An antibody Fv against an AsnC/Lrp ligand binding domain

The target was an AsnC/Lrp ligand binding domain-containing transcription regulator from Rhizobium meliloti, possibly represented by just one domain. Its sequence was: MQAAHLVARFESGKTCDQIAPRVKAIPFVTRIDSLAGEIDLLVSVDADSIDSVEDVRRQVASVPGIATVTTALVLRRHL

The binder was an antibody Fv whose heavy and light chains started as: VH: EVQLVESGGGLVQPGGSLRLSCAASGFTIDDEFIHWVRQAPGKGLEWVAATYGEDGYTTYADSVKGRFTISADTSKNTAYLQMNSLRAEDTAVYYCARYEDGTGYALHYWGQGTLVTVSS VL: DIQMTQSPSSLSASVGDRVTITCRASQSVGPAFAWYQQKPGKAPKLLIYSPSYLQSGVPSRFSGSRSGTDFTLTISSLQPEDFATYYCQQSFSTYTFGQGTKVEIK

The site spanned two helical patches and neighboring loops. One patch displayed P21, R22 and K24 and led into a nonpolar loop running from A25 through I26, P27 and F28 to V29. The other was polar, presenting D51, S52, D55, R58 and Q59. All structures described here were computed, and the binding outcomes were predicted from those models rather than measured. Binder residues are labeled heavy or light and numbered sequentially along each chain, while unlabeled residues belong to the target.

At the start, heavy F33, Y52 and Y57 covered the target's P21 and R22, while heavy CDR3 met K24 and A25. The light chain lay across P27 and F28 and reached the polar patch, where light R66 paired with D55.

The first trial changed D to I at heavy position 101 and F to E at light position 92. With the starting design as the baseline, the pair sharply lowered predicted affinity. Heavy D101 had formed a salt bridge with K24, and light F92 had rested against R58 and Q59. The variant could not be placed reliably on the target. Isoleucine lacked the charge and glutamate the aromatic face, so either loss could have mattered.

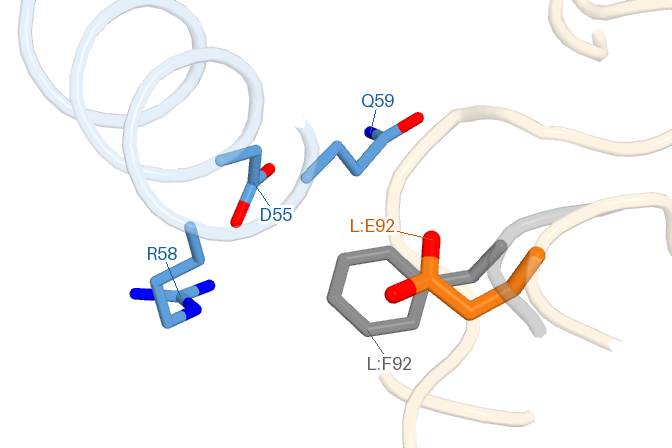
Light F to E at position 92 near D55, R58 and Q59, with the old side chain gray, the new one orange and target residues blue. Throughout, dashed lines are the polar contacts of just the one model drawn; the text goes by what most predictions agree on, which may be fewer bonds.

The second trial, G to R at heavy position 102 with Y to L at heavy position 105, was expected to weaken binding greatly. Heavy G102 had skimmed the target around A25, while heavy Y105 had covered A25 and hydrogen bonded to the R22 backbone. No dependable complex emerged. Leucine had no hydroxyl for that bond, and arginine may have brought unwelcome charge near K24.

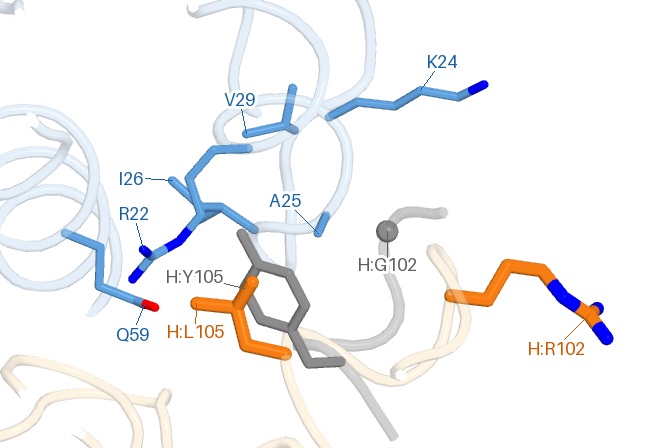
Heavy Y to L at position 105 and G to R at position 102, with R22, K24, A25 and I26.

Following D to W at heavy position 101 and A to R at light position 32, modeled binding was much reduced. The binding arrangement became uncertain. The edits removed the acidic partner of K24 and put a long, charged side chain where light A32 had fitted against P27, both plausible costs.

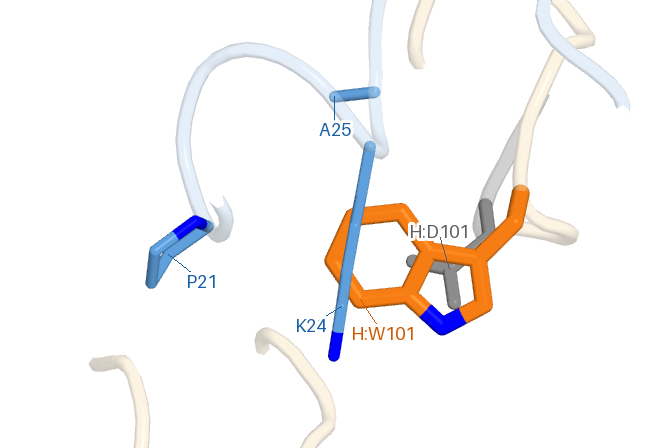
Heavy D to W at position 101, with P21, K24 and A25.

Against the same baseline, Y to R at heavy position 105 with S to G at light position 91 lowered computed affinity steeply. The new contacts could not be established. The ring over A25 was gone, and glycine may have loosened the loop where the backbone of light S91 had bonded to Q59.

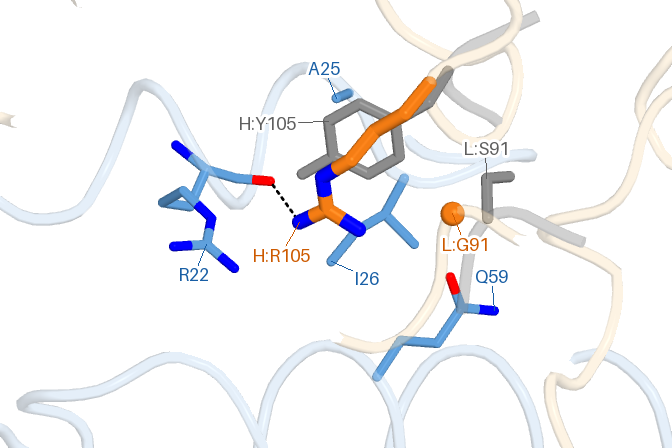
Heavy Y to R at position 105 and light S to G at position 91, with R22, A25, I26 and Q59.

For Y to T at heavy position 57 with S to H at light position 91, the prediction was far weaker binding. Heavy Y57 had lain against R22, a contact that threonine was probably too short to keep, and histidine may have crowded the loop facing Q59. Without a trustworthy structure, neither explanation could be checked.

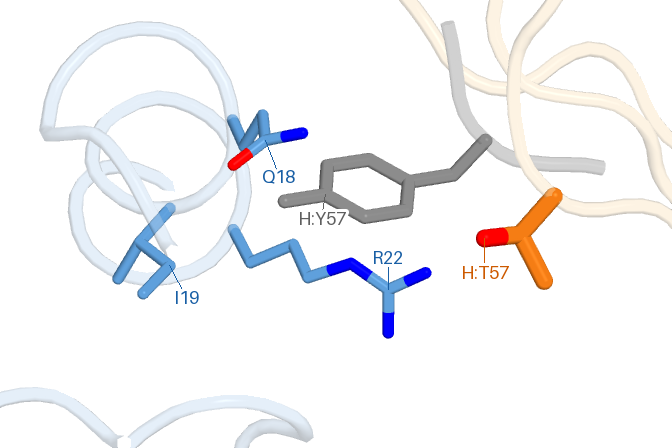
Heavy Y to T at position 57, with Q18, I19 and R22.

After G to L at heavy position 104 and S to E at light position 91, predicted binding was severely reduced. Both original residues had bonded through their backbones, to A25 and Q59 respectively, and the variant found no convincing fit. Larger side chains may have disturbed the loop shapes that presented those backbones.

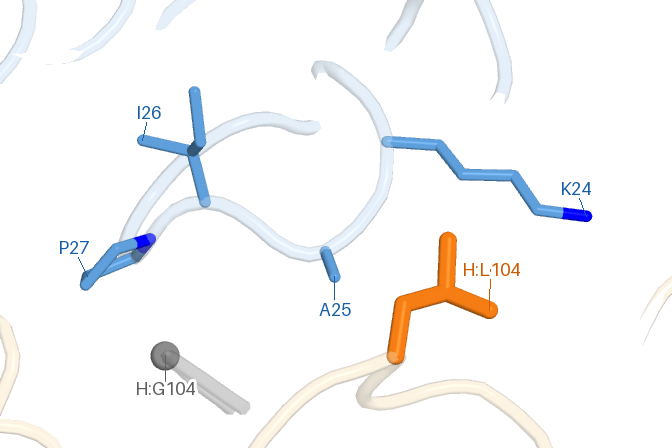
Heavy G to L at position 104, laid onto the earlier design's pose, with K24, A25, I26 and P27.

With the starting design still the running best, S to R at light position 28 greatly raised predicted affinity. The serine had hydrogen bonded to R58, whereas the arginine formed a salt bridge with D55. This brought a positive charge close to R58, but the pairing with aspartate apparently outweighed the repulsion. The edit was carried forward.

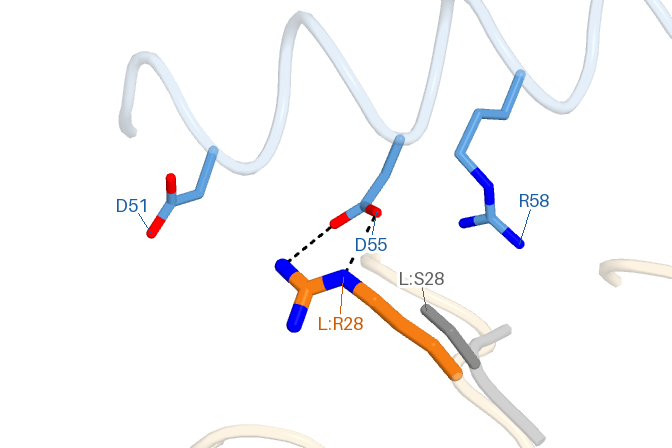
Light S to R at position 28, with D51, D55 and R58.

The next trial, R to G at light position 28, was expected to weaken binding substantially. Glycine gave up the salt bridge to D55 and only grazed R58. Relief from the like charge evidently did not compensate, and light R28 stayed.

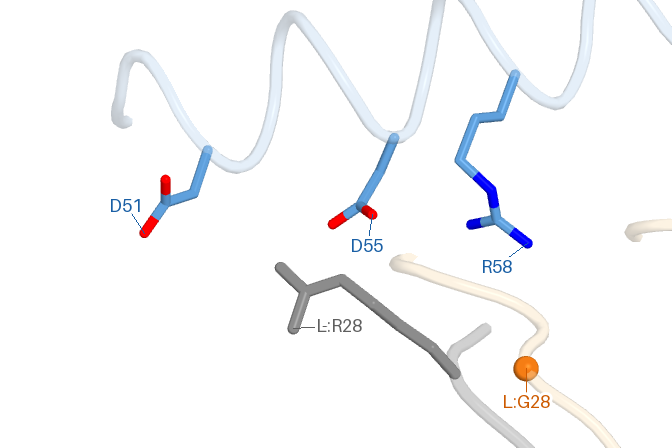
Light R to G at position 28, with D51, D55 and R58.

Following G to R at heavy position 104 and F to Y at light position 92, computed binding fell sharply. Heavy G104 had bonded backbone to backbone with A25, and light F92 had lain on R58 and Q59, but the variant had no reliable placement. Arginine was the more drastic substitution chemically, although the trial could not separate it from the added hydroxyl.

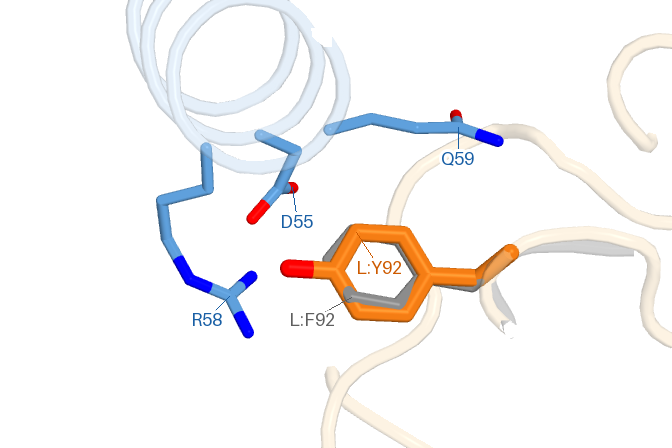
Light F to Y at position 92, laid onto the earlier design's pose, with D55, R58 and Q59.

Relative to the running best, S to T at light position 50 with F to S at light position 92 greatly lowered modeled affinity. Light T50 touched P27 where serine had touched F28. Light S92 merely brushed Q59 and S62, losing the packing on R58 and Q59 and a backbone bond to Q59. Backbone bonds also shifted along heavy CDR3. The missing ring was a plausible cost, though it was not isolated.

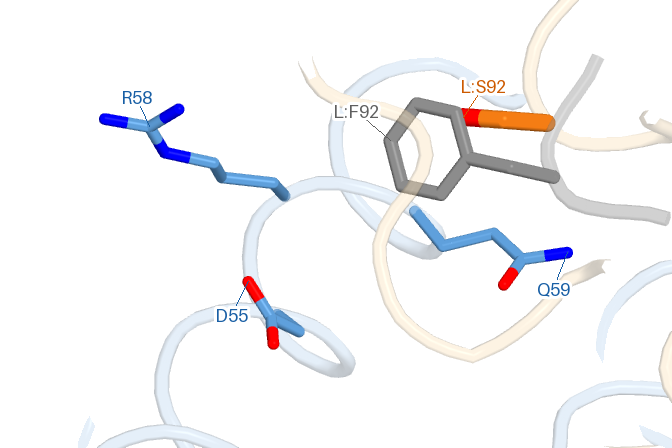
Light F to S at position 92, with D55, R58 and Q59.

Together, G to S at heavy position 56 and Y to H at heavy position 99 were predicted to strengthen binding. Heavy position 56 made no lasting contact before or after, and heavy H99 sat against A25 as tyrosine had. Nearby, heavy G102 gained a backbone bond to K24, while heavy Y105 lost a backbone bond to A25 and contact with I26. The smaller ring may have let the loop resettle, but these exchanges did not clearly explain the gain. Both edits entered the running best.

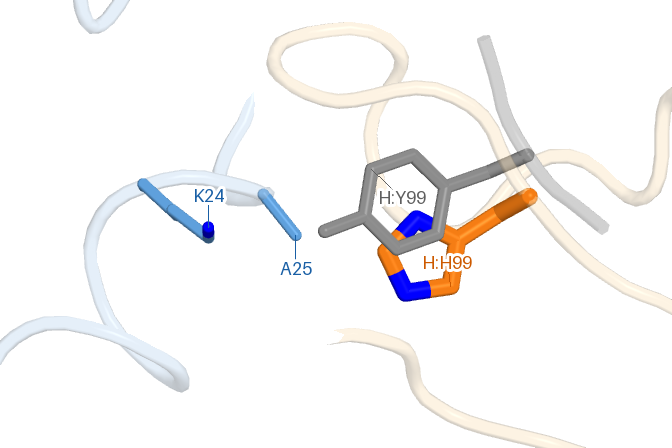
Heavy Y to H at position 99, with K24 and A25.

After S to G at light position 50, predicted binding was reduced. Serine had leaned on F28, whereas glycine made no persistent contact. Even this small side chain seemed to provide useful cover for the target's ring, and it was retained.

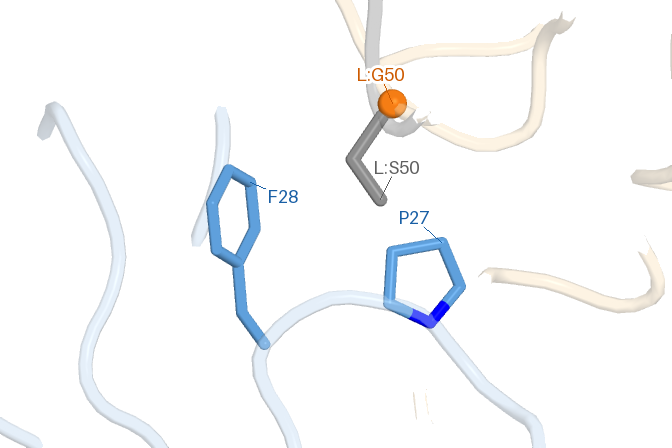
Light S to G at position 50, with P27 and F28.

With the running best as the baseline, P to Y at light position 31 and F to W at light position 92 lowered computed affinity by a wide margin. Light Y31 kept proline's contacts with F28 and D55 and added a hydrogen bond to S52, but left P27. Light W92 remained on R58 and Q59. Meanwhile, light R28 lost its packing against D55 and light R66 its bond to S52, suggesting that the larger rings displaced useful neighbors.

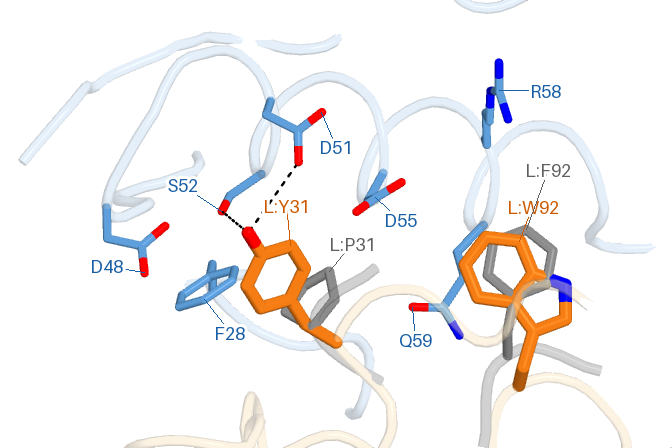
Light P to Y at position 31 and F to W at position 92, with F28, S52, D55, R58 and Q59.

For L to F at heavy position 107 with P to A at light position 51, the expectation was stronger binding. Neither position held a steady contact with the target in either form. Heavy Y105 regained its backbone bond to A25, while heavy Y57 lost packing and a hydrogen bond at Q18. The benefit was presumably indirect, perhaps through altered support for the binding loops, and could not be assigned to either edit. Both were carried forward.

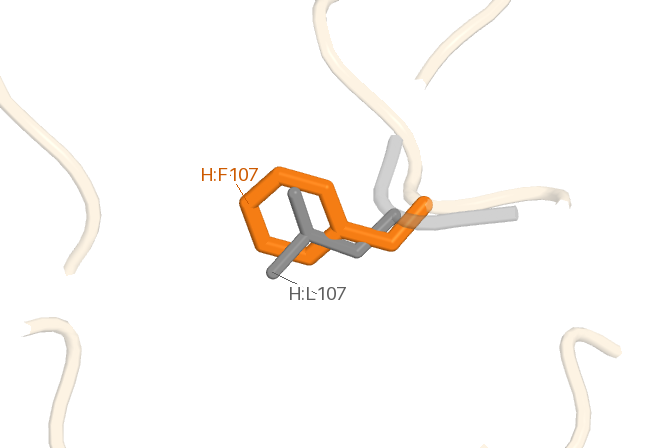
Heavy L to F at position 107, with no target residue near enough to be drawn.

Following G to M at heavy position 102 and F to M at light position 92, modeled binding was reduced. Heavy M102 reached V29 and kept the backbone bond to K24, but lost one that glycine had made to F28. Light M92 preserved the packing on R58 and Q59 without the backbone bond to Q59. Although heavy F33 gained contact with R22, the heavy D101 salt bridge disappeared, as did the packing of heavy H99 and the backbone bond of heavy Y105 at A25. The new nonpolar contact apparently did not repay these losses.

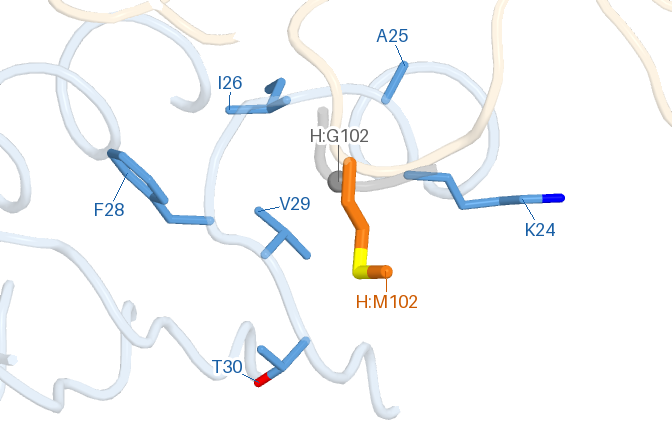
Heavy G to M at position 102, with K24, A25, F28 and V29.

Compared with the running best, H to L at heavy position 99 with Y to Q at heavy position 105 lowered predicted affinity. Heavy L99 scarcely reached A25, and heavy Q105 lay against P27 in place of tyrosine's contacts with R22 and A25. Heavy D101 lost its hold on K24, and heavy G102 its backbone bond there. One or both rings had probably helped position the whole loop.

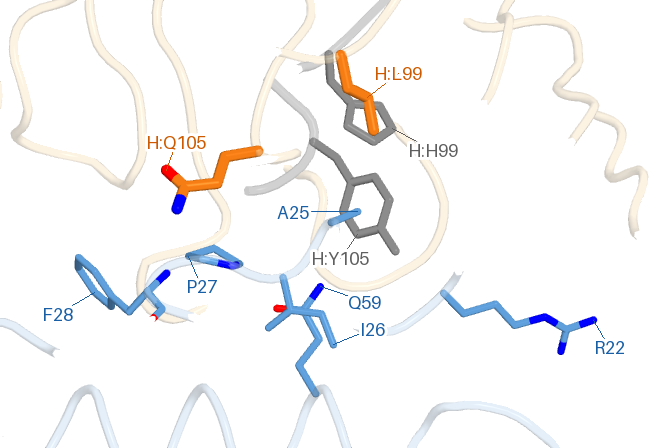
Heavy Y to Q at position 105 and H to L at position 99, with R22, A25, I26 and P27.

On its own, F to W at light position 92 was predicted to weaken binding. Tryptophan extended the packing from R58 and Q59 to D55 but lost the backbone bond to Q59, perhaps because its bulk shifted the loop. The penalty was milder than when tyrosine at light position 31 accompanied it, hinting that the tyrosine had added a cost, although the backgrounds differed.

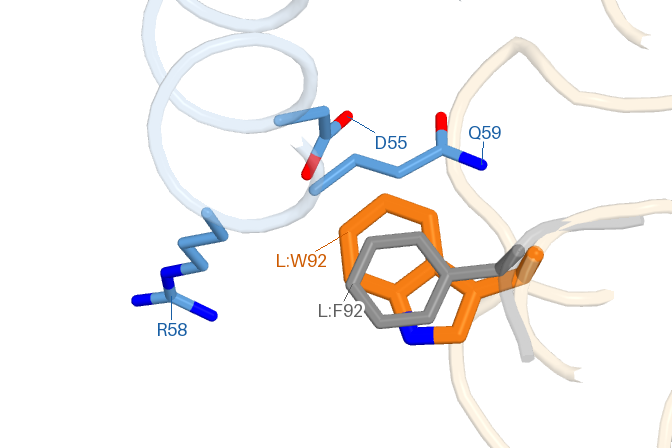
Light F to W at position 92, with D55, R58 and Q59.

The overall best design carried heavy S56, H99 and F107 with light R28 and A51. Its interface was modeled with confidence, and it was predicted to bind far more strongly than the start. Its sequence was: VH: EVQLVESGGGLVQPGGSLRLSCAASGFTIDDEFIHWVRQAPGKGLEWVAATYGEDSYTTYADSVKGRFTISADTSKNTAYLQMNSLRAEDTAVYYCARHEDGTGYAFHYWGQGTLVTVSS VL: DIQMTQSPSSLSASVGDRVTITCRASQRVGPAFAWYQQKPGKAPKLLIYSASYLQSGVPSRFSGSRSGTDFTLTISSLQPEDFATYYCQQSFSTYTFGQGTKVEIK

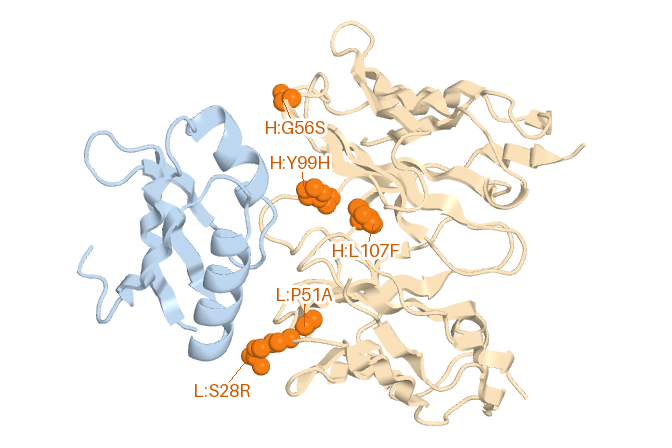
The whole final complex, with the target pale blue, the binder pale orange and side chains that differ from the start as orange spheres.

On the light chain, the predictions favored a long positive side chain at position 28 to pair with the target's D55, the clearest benefit from a single edit. They preferred phenylalanine to tryptophan at light position 92 over R58 and Q59, and serine to glycine at light position 50 against F28. Compact light P31 and light A32 appeared to suit P27, although that evidence came only from paired edits.

On the heavy chain, also judged from paired edits, the predictions favored an acid at position 101 facing K24, glycines at positions 102 and 104 where the backbones met, and rings at positions 99 and 105 around A25, with tyrosine at position 57 against R22. They disfavored variants that removed these features, replaced light S91 or added bulk at the expense of existing hydrogen bonds. The preferred binder kept a close backbone fit along the nonpolar loop and offered a complementary charge on either side of it.